The starting design is an antibody Fv with no well-defined position on its target, the tellurite resistance protein TerB. All structures and effects on binding described here are computed, so they are reasonable guesses at best, and none has been measured.

Target: MNFTEEFYEGLANLFYAVSMADKNMTVEEKKSIVKRVEKNWSNSNKSGSEQVYETLRSLIKDKSSSEEAYENFKNYYLTHQEEFSKDVIHDLLVAAHEISNSTAGKNKSELIILAKLYKLFKLA

Starting design: VH: QVQLVQSGAEVKKPGSSVKVSCKASGYTDDEYIINWVRQAPGQGLEYLGIIFLLVDFTNYNEKFKGRVTITADKSTSTAYMELSSLRSEDTAVYYCARSHFLDILGGGEPEVWGQGTMVTVSS VL: DVVMTQSPLSLPVTLGQPASISCRSSQSLRFSDENTLLYWFQQRPGQSPRRLIYQASNRDSGVPDRFSGSGSGTDFTLKISRVEAEDVGVYYCMQGLYFPHTFGQGTKLEIK

Numbering is sequential along each chain. Binder residues are marked heavy-chain or light-chain, and all others belong to TerB.

The model suggests that mutating heavy-chain aspartate 103 to methionine leaves affinity higher than before. The binder settles into a defined pose, with this CDR-H3 methionine against Tyr118. A flexible, nonpolar side chain probably suits the aromatic ring better than a carboxylate, which is costly to strip of water. This variant becomes the running best.

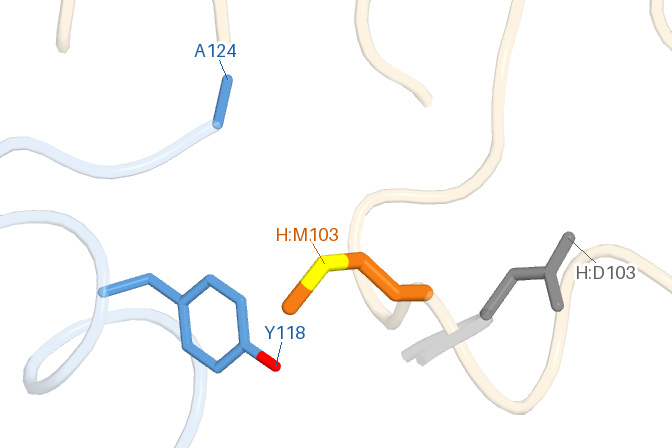
Heavy-chain aspartate 103 to methionine beside Tyr118 and Ala124, with the old side chain gray, the new one orange and target residues blue. Here and below, any dashes link polar atoms that lie close in one sampled model; the text goes by what most predictions agree on, which may be fewer bonds.

Carrying heavy-chain phenylalanine 52 to leucine and light-chain tyrosine 98 to glutamate, the binder is expected to attach more firmly. The tyrosine only grazed Lys86, whereas the glutamate forms a salt bridge with it. The leucine gives up most of the phenylalanine's contact with Ala115, but heavy-chain Leu54 now meets Leu111 and heavy-chain Asp56 gains a backbone hydrogen bond to Lys119. Either mutation could be responsible, and both are carried forward.

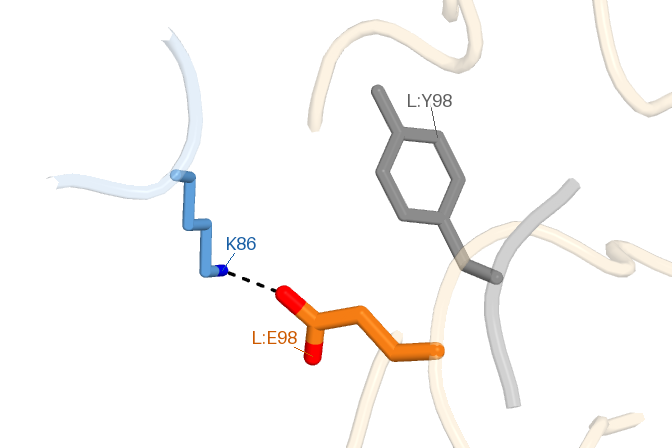
Light-chain tyrosine 98 to glutamate, with Lys86.

After heavy-chain phenylalanine 101 to tyrosine, the modelled interface is plausibly far less stable. The phenylalanine nestles among Leu111, Leu114, Ala115 and Tyr118, while the tyrosine keeps only Leu111, and CDR-H2 loses packing against Ala115, Lys116 and Lys119. The added hydroxyl seems ill suited to this nonpolar patch, and phenylalanine stays.

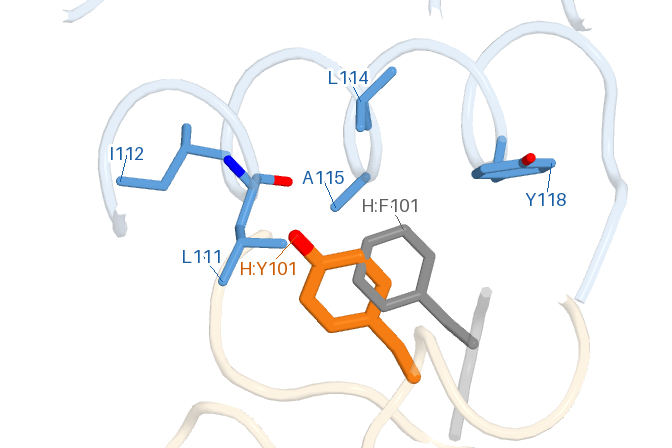
Heavy-chain phenylalanine 101 to tyrosine, with Leu111, Leu114, Ala115 and Tyr118.

The heavy-chain leucine 102 to aspartate variant is predicted to bind less avidly than the running best. Leucine lies against Lys106, Leu114 and Tyr118; aspartate trades these for a hydrogen bond to His97. That bond apparently does not repay the lost packing, so leucine is retained.

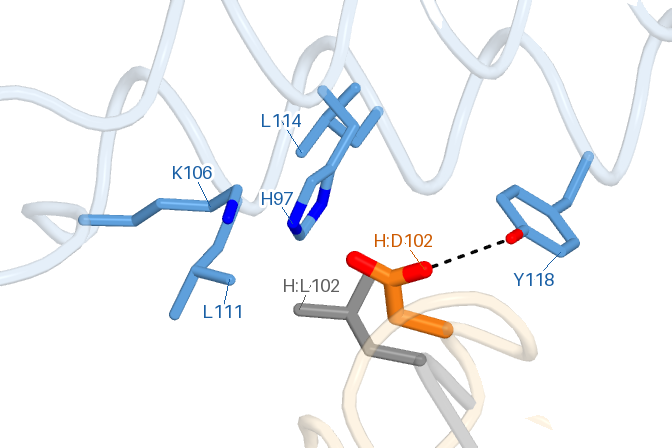
Heavy-chain leucine 102 to aspartate, with His97, Lys106, Leu114 and Tyr118.

Changing heavy-chain valine 55 to tyrosine sharply lowers predicted affinity. This CDR-H2 valine fits against Ala115, Lys116 and Lys119, with a backbone hydrogen bond to the last. Tyrosine meets Ile112 instead, and the pose shifts, making some new contacts but parting heavy-chain Leu54 from Ala115 and heavy-chain Leu102 from Tyr118. The ring is probably too large to sit so close to the helix, and the mutation is dropped.

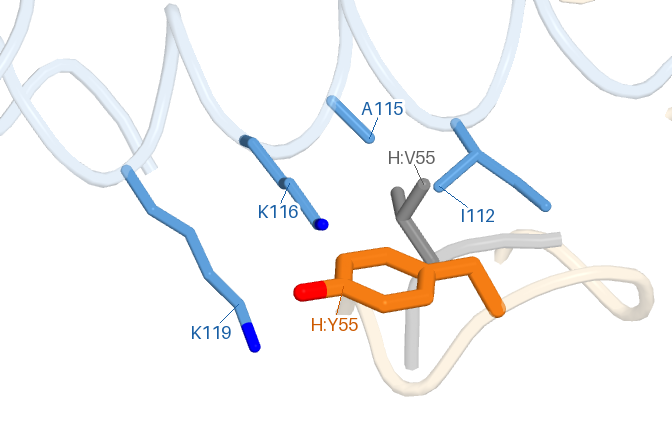
Heavy-chain valine 55 to tyrosine, with Ile112, Ala115, Lys116 and Lys119, the old binder laid onto the new pose.

For the heavy-chain phenylalanine 57 to tryptophan variant, computed binding is about on par with the running best. The larger ring keeps Lys119, Lys122 and Ala124 and adds Tyr118, while heavy-chain Leu105 reaches Leu93 and Val94. However, the Lys86 salt bridge breaks, light-chain Phe31 leaves Val94, and heavy-chain Lys74 approaches the like-charged Lys108. Gains and losses seem to cancel, and phenylalanine remains.

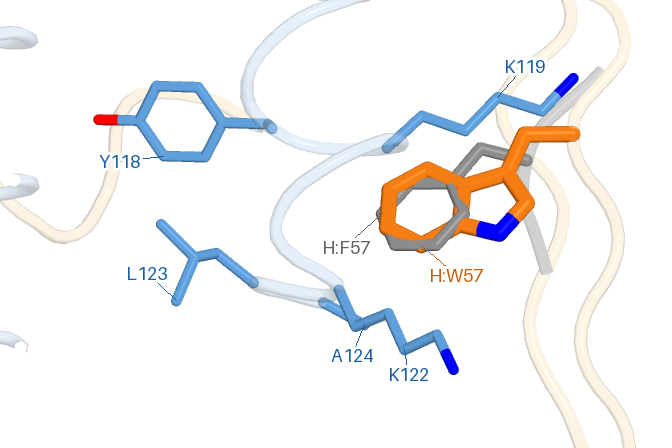
Heavy-chain phenylalanine 57 to tryptophan, with Tyr118, Lys119, Lys122 and Ala124.

The model suggests that heavy-chain isoleucine 50 to tryptophan, with heavy-chain leucine 105 to serine, leaves affinity much lower. The isoleucine's contact with Ala124 disappears, and neither leucine nor serine touches TerB consistently. Other heavy-chain residues lose packing against Leu111, Lys116 and Tyr118. The bulky tryptophan may displace neighbouring loops, but its effect cannot be separated from the serine's. Neither is kept.

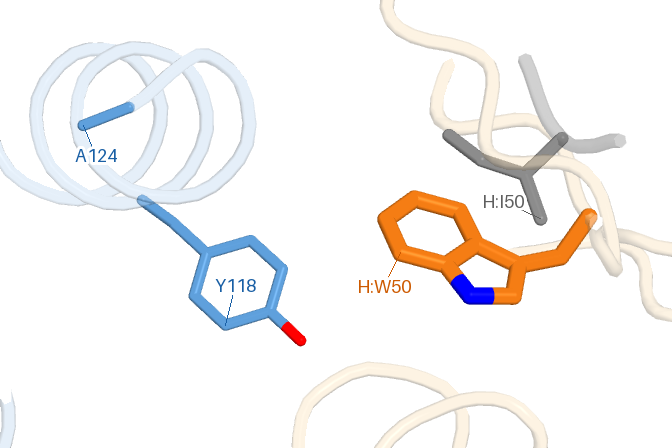
Heavy-chain isoleucine 50 to tryptophan, with Tyr118 and Ala124.

Carrying heavy-chain phenylalanine 57 to leucine and light-chain glutamate 98 to tyrosine, the binder is expected to attach far less firmly. Leucine holds Lys119 but no longer reaches Lys122 or Ala124, and tyrosine forfeits the Lys86 salt bridge. Both losses could matter, and a new contact between light-chain Phe31 and His97 appears not to offset them. The running best stands.

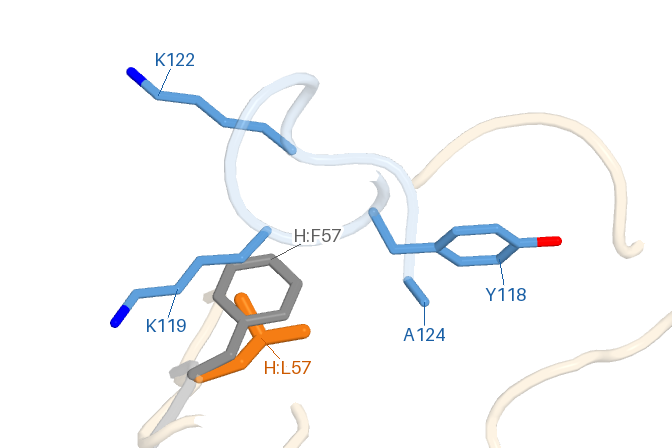
Heavy-chain phenylalanine 57 to leucine, with Lys119, Lys122 and Ala124.

After heavy-chain phenylalanine 57 to tyrosine and heavy-chain leucine 105 to isoleucine, the modelled interface is plausibly more stable. The tyrosine retains Lys119 and Lys122 and exchanges Ala124 for Leu123, hydrogen bonding to its backbone. Where the leucine had no lasting contact, isoleucine rests on Leu93, Val94 and His97, perhaps because its branching fits that helix better. Light-chain His101 also gains Ala124. The mutations enter the running best together, their separate shares unknown.

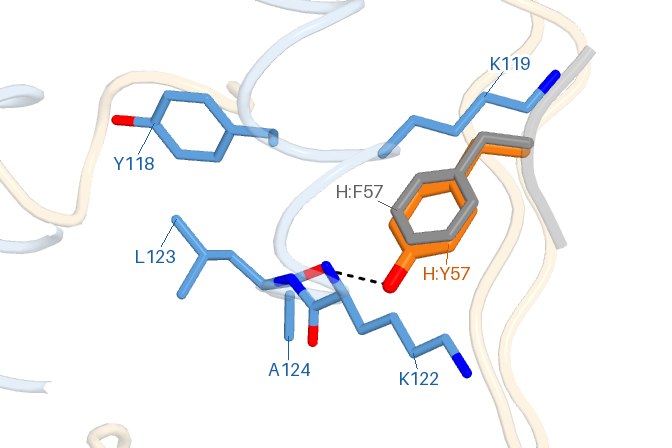
Heavy-chain phenylalanine 57 to tyrosine, with Lys119, Lys122, Leu123 and Ala124.

The variant combining light-chain serine 32 to tryptophan and light-chain histidine 101 to phenylalanine is predicted to bind far less avidly. The serine brushed Val94 and the histidine lay against Ala124; with both replaced, no reliable pose emerges. Crowding by the larger rings is possible, though there are no contacts to confirm it. Both mutations are discarded.

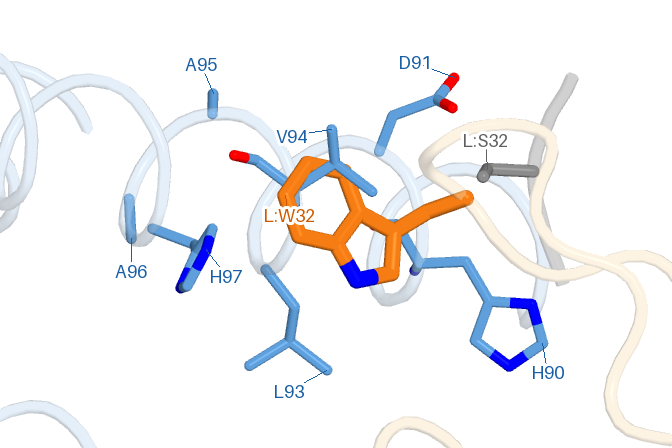
Light-chain serine 32 to tryptophan, laid onto the earlier pose, with His90, Leu93, Val94 and His97.

Introducing heavy-chain leucine 54 to tyrosine and light-chain arginine 30 to tyrosine greatly lowers computed affinity. The leucine sat among Lys108, Leu111, Ile112 and Ala115, while the arginine only skimmed His90. The binder now has no settled position. Disturbing the well-packed leucine is the likelier cause, though it is not tested alone, and neither mutation is adopted.

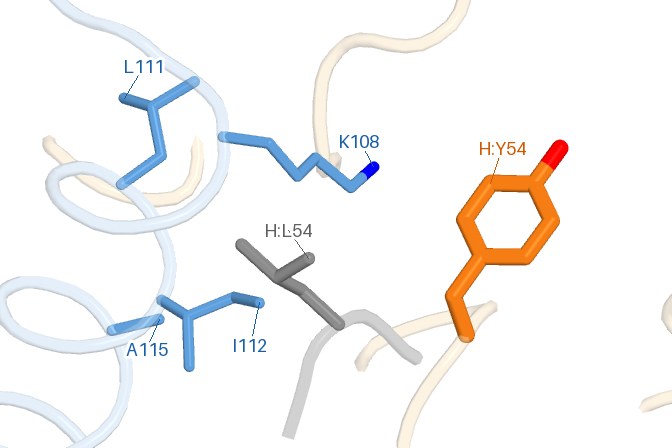
Heavy-chain leucine 54 to tyrosine, laid onto the earlier pose, with Lys108, Leu111, Ile112 and Ala115.

For heavy-chain tyrosine 57 to isoleucine with light-chain phenylalanine 99 to leucine, predicted binding is much weaker than that of the running best. The tyrosine spanned Lys119, Lys122 and Leu123, and the phenylalanine covered Ala124. Without them the pose becomes uncertain, perhaps because smaller aliphatic groups offer neither the broad surface nor the hydrogen bond. Both rings stay.

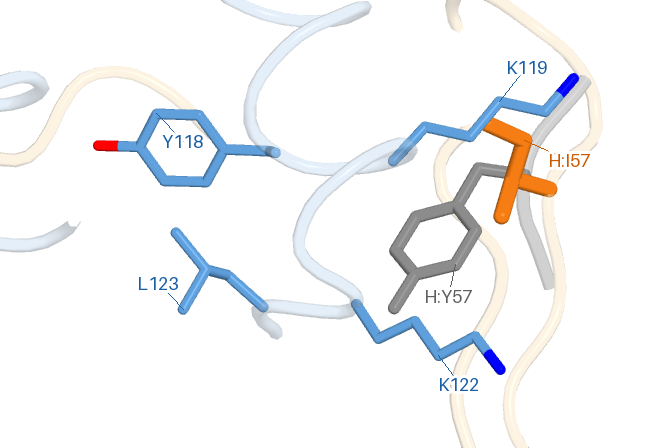
Heavy-chain tyrosine 57 to isoleucine, laid onto the earlier pose, with Lys119, Lys122 and Leu123.

The model suggests that heavy-chain phenylalanine 101 to tyrosine, applied to the current running best, leaves affinity far lower. This time tyrosine keeps Leu111, Leu114 and Ala115 and hydrogen bonds to their backbone, but again it loses Tyr118. Despite some gains nearby, heavy-chain Leu102 leaves Leu114 and Tyr118, and light-chain His101 leaves Ala124. In both settings, accommodating the hydroxyl seems to cost surrounding packing, so phenylalanine is kept.

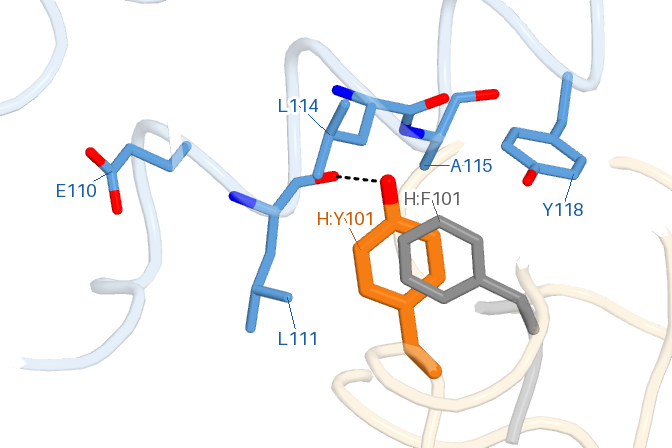
Heavy-chain phenylalanine 101 to tyrosine, with Glu110, Leu111, Leu114, Ala115 and Tyr118.

Carrying heavy-chain valine 55 to tryptophan and heavy-chain aspartate 56 to leucine, the binder is expected to attach much less firmly. The aspartate had only a glancing contact with Lys119, but the valine hugged the helix, and the variant cannot be placed with confidence. This echoes the earlier ring tried in place of the valine, although the leucine may contribute. The pair is set aside.

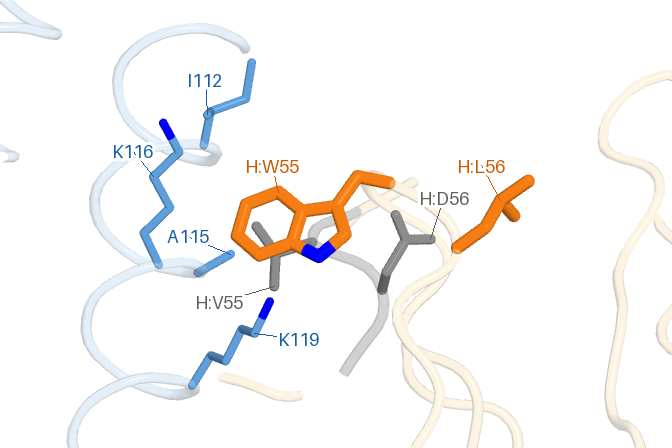
Heavy-chain valine 55 to tryptophan and heavy-chain aspartate 56 to leucine, with Ile112, Ala115, Lys116 and Lys119.

After heavy-chain asparagine 59 to glycine and light-chain asparagine 35 to glutamine, the modelled interface is plausibly less stable. Glycine swaps a faint contact with Lys122 for one with Ala124, and glutamine hydrogen bonds to His97 where asparagine had no regular partner. Meanwhile, heavy-chain Tyr57 moves its hydrogen bond from Leu123 to Ala124, which light-chain His101 releases. These exchanges do not clearly explain the decline, and neither mutation is retained.

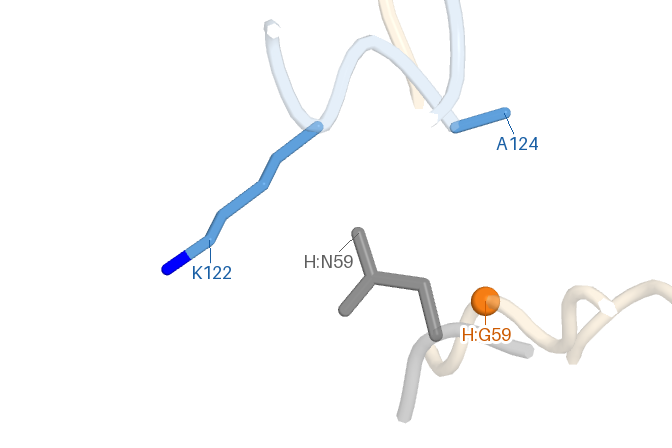
Heavy-chain asparagine 59 to glycine, with Lys122 and Ala124.

The best design overall carries heavy-chain Leu52, Tyr57, Met103 and Ile105, along with light-chain Glu98. Its interface is confidently modelled, and it is predicted to bind far better than the starting design.

Final design: VH: QVQLVQSGAEVKKPGSSVKVSCKASGYTDDEYIINWVRQAPGQGLEYLGIILLLVDYTNYNEKFKGRVTITADKSTSTAYMELSSLRSEDTAVYYCARSHFLMIIGGGEPEVWGQGTMVTVSS VL: DVVMTQSPLSLPVTLGQPASISCRSSQSLRFSDENTLLYWFQQRPGQSPRRLIYQASNRDSGVPDRFSGSGSGTDFTLKISRVEAEDVGVYYCMQGLEFPHTFGQGTKLEIK

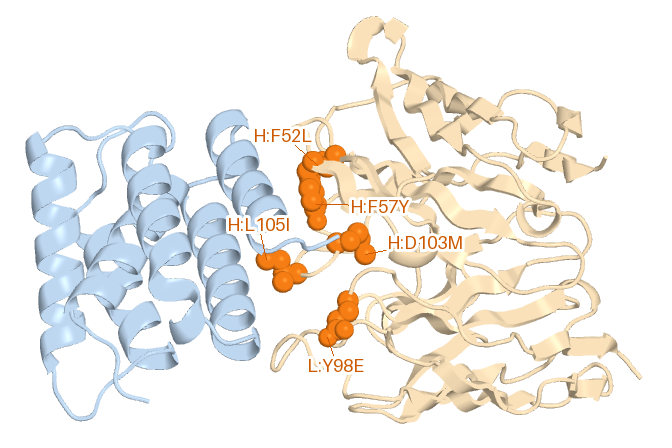
The final complex, with the target pale blue, the binder pale orange and side chains that differ from the start as orange spheres.

The predictions favor a binder that covers the TerB helix from Lys108 to Lys119 with closely fitted nonpolar side chains: heavy-chain Leu54, a compact heavy-chain Val55, and heavy-chain Phe101, Leu102 and Ile104. Methionine is preferred to aspartate at heavy-chain position 103, although it is not among the final design's main contacts. Heavy-chain Ile105 and light-chain Phe31 cover a second nonpolar patch at Leu93 and Val94. The target's C-terminal end appears to suit an aromatic residue at heavy-chain position 57, where tyrosine can bond to the Leu123 backbone, with light-chain Phe99 and His101 against Ala124. Acidic residues fit where they meet lysines, heavy-chain Asp30 with Lys108 and light-chain Glu98 with Lys86.

The predictions disfavor large rings at heavy-chain position 55, a hydroxyl on heavy-chain Phe101 and a carboxylate in place of heavy-chain Leu102. On this surface, a new hydrogen bond appears to be a poor trade when it costs the packing around Leu114 and Tyr118.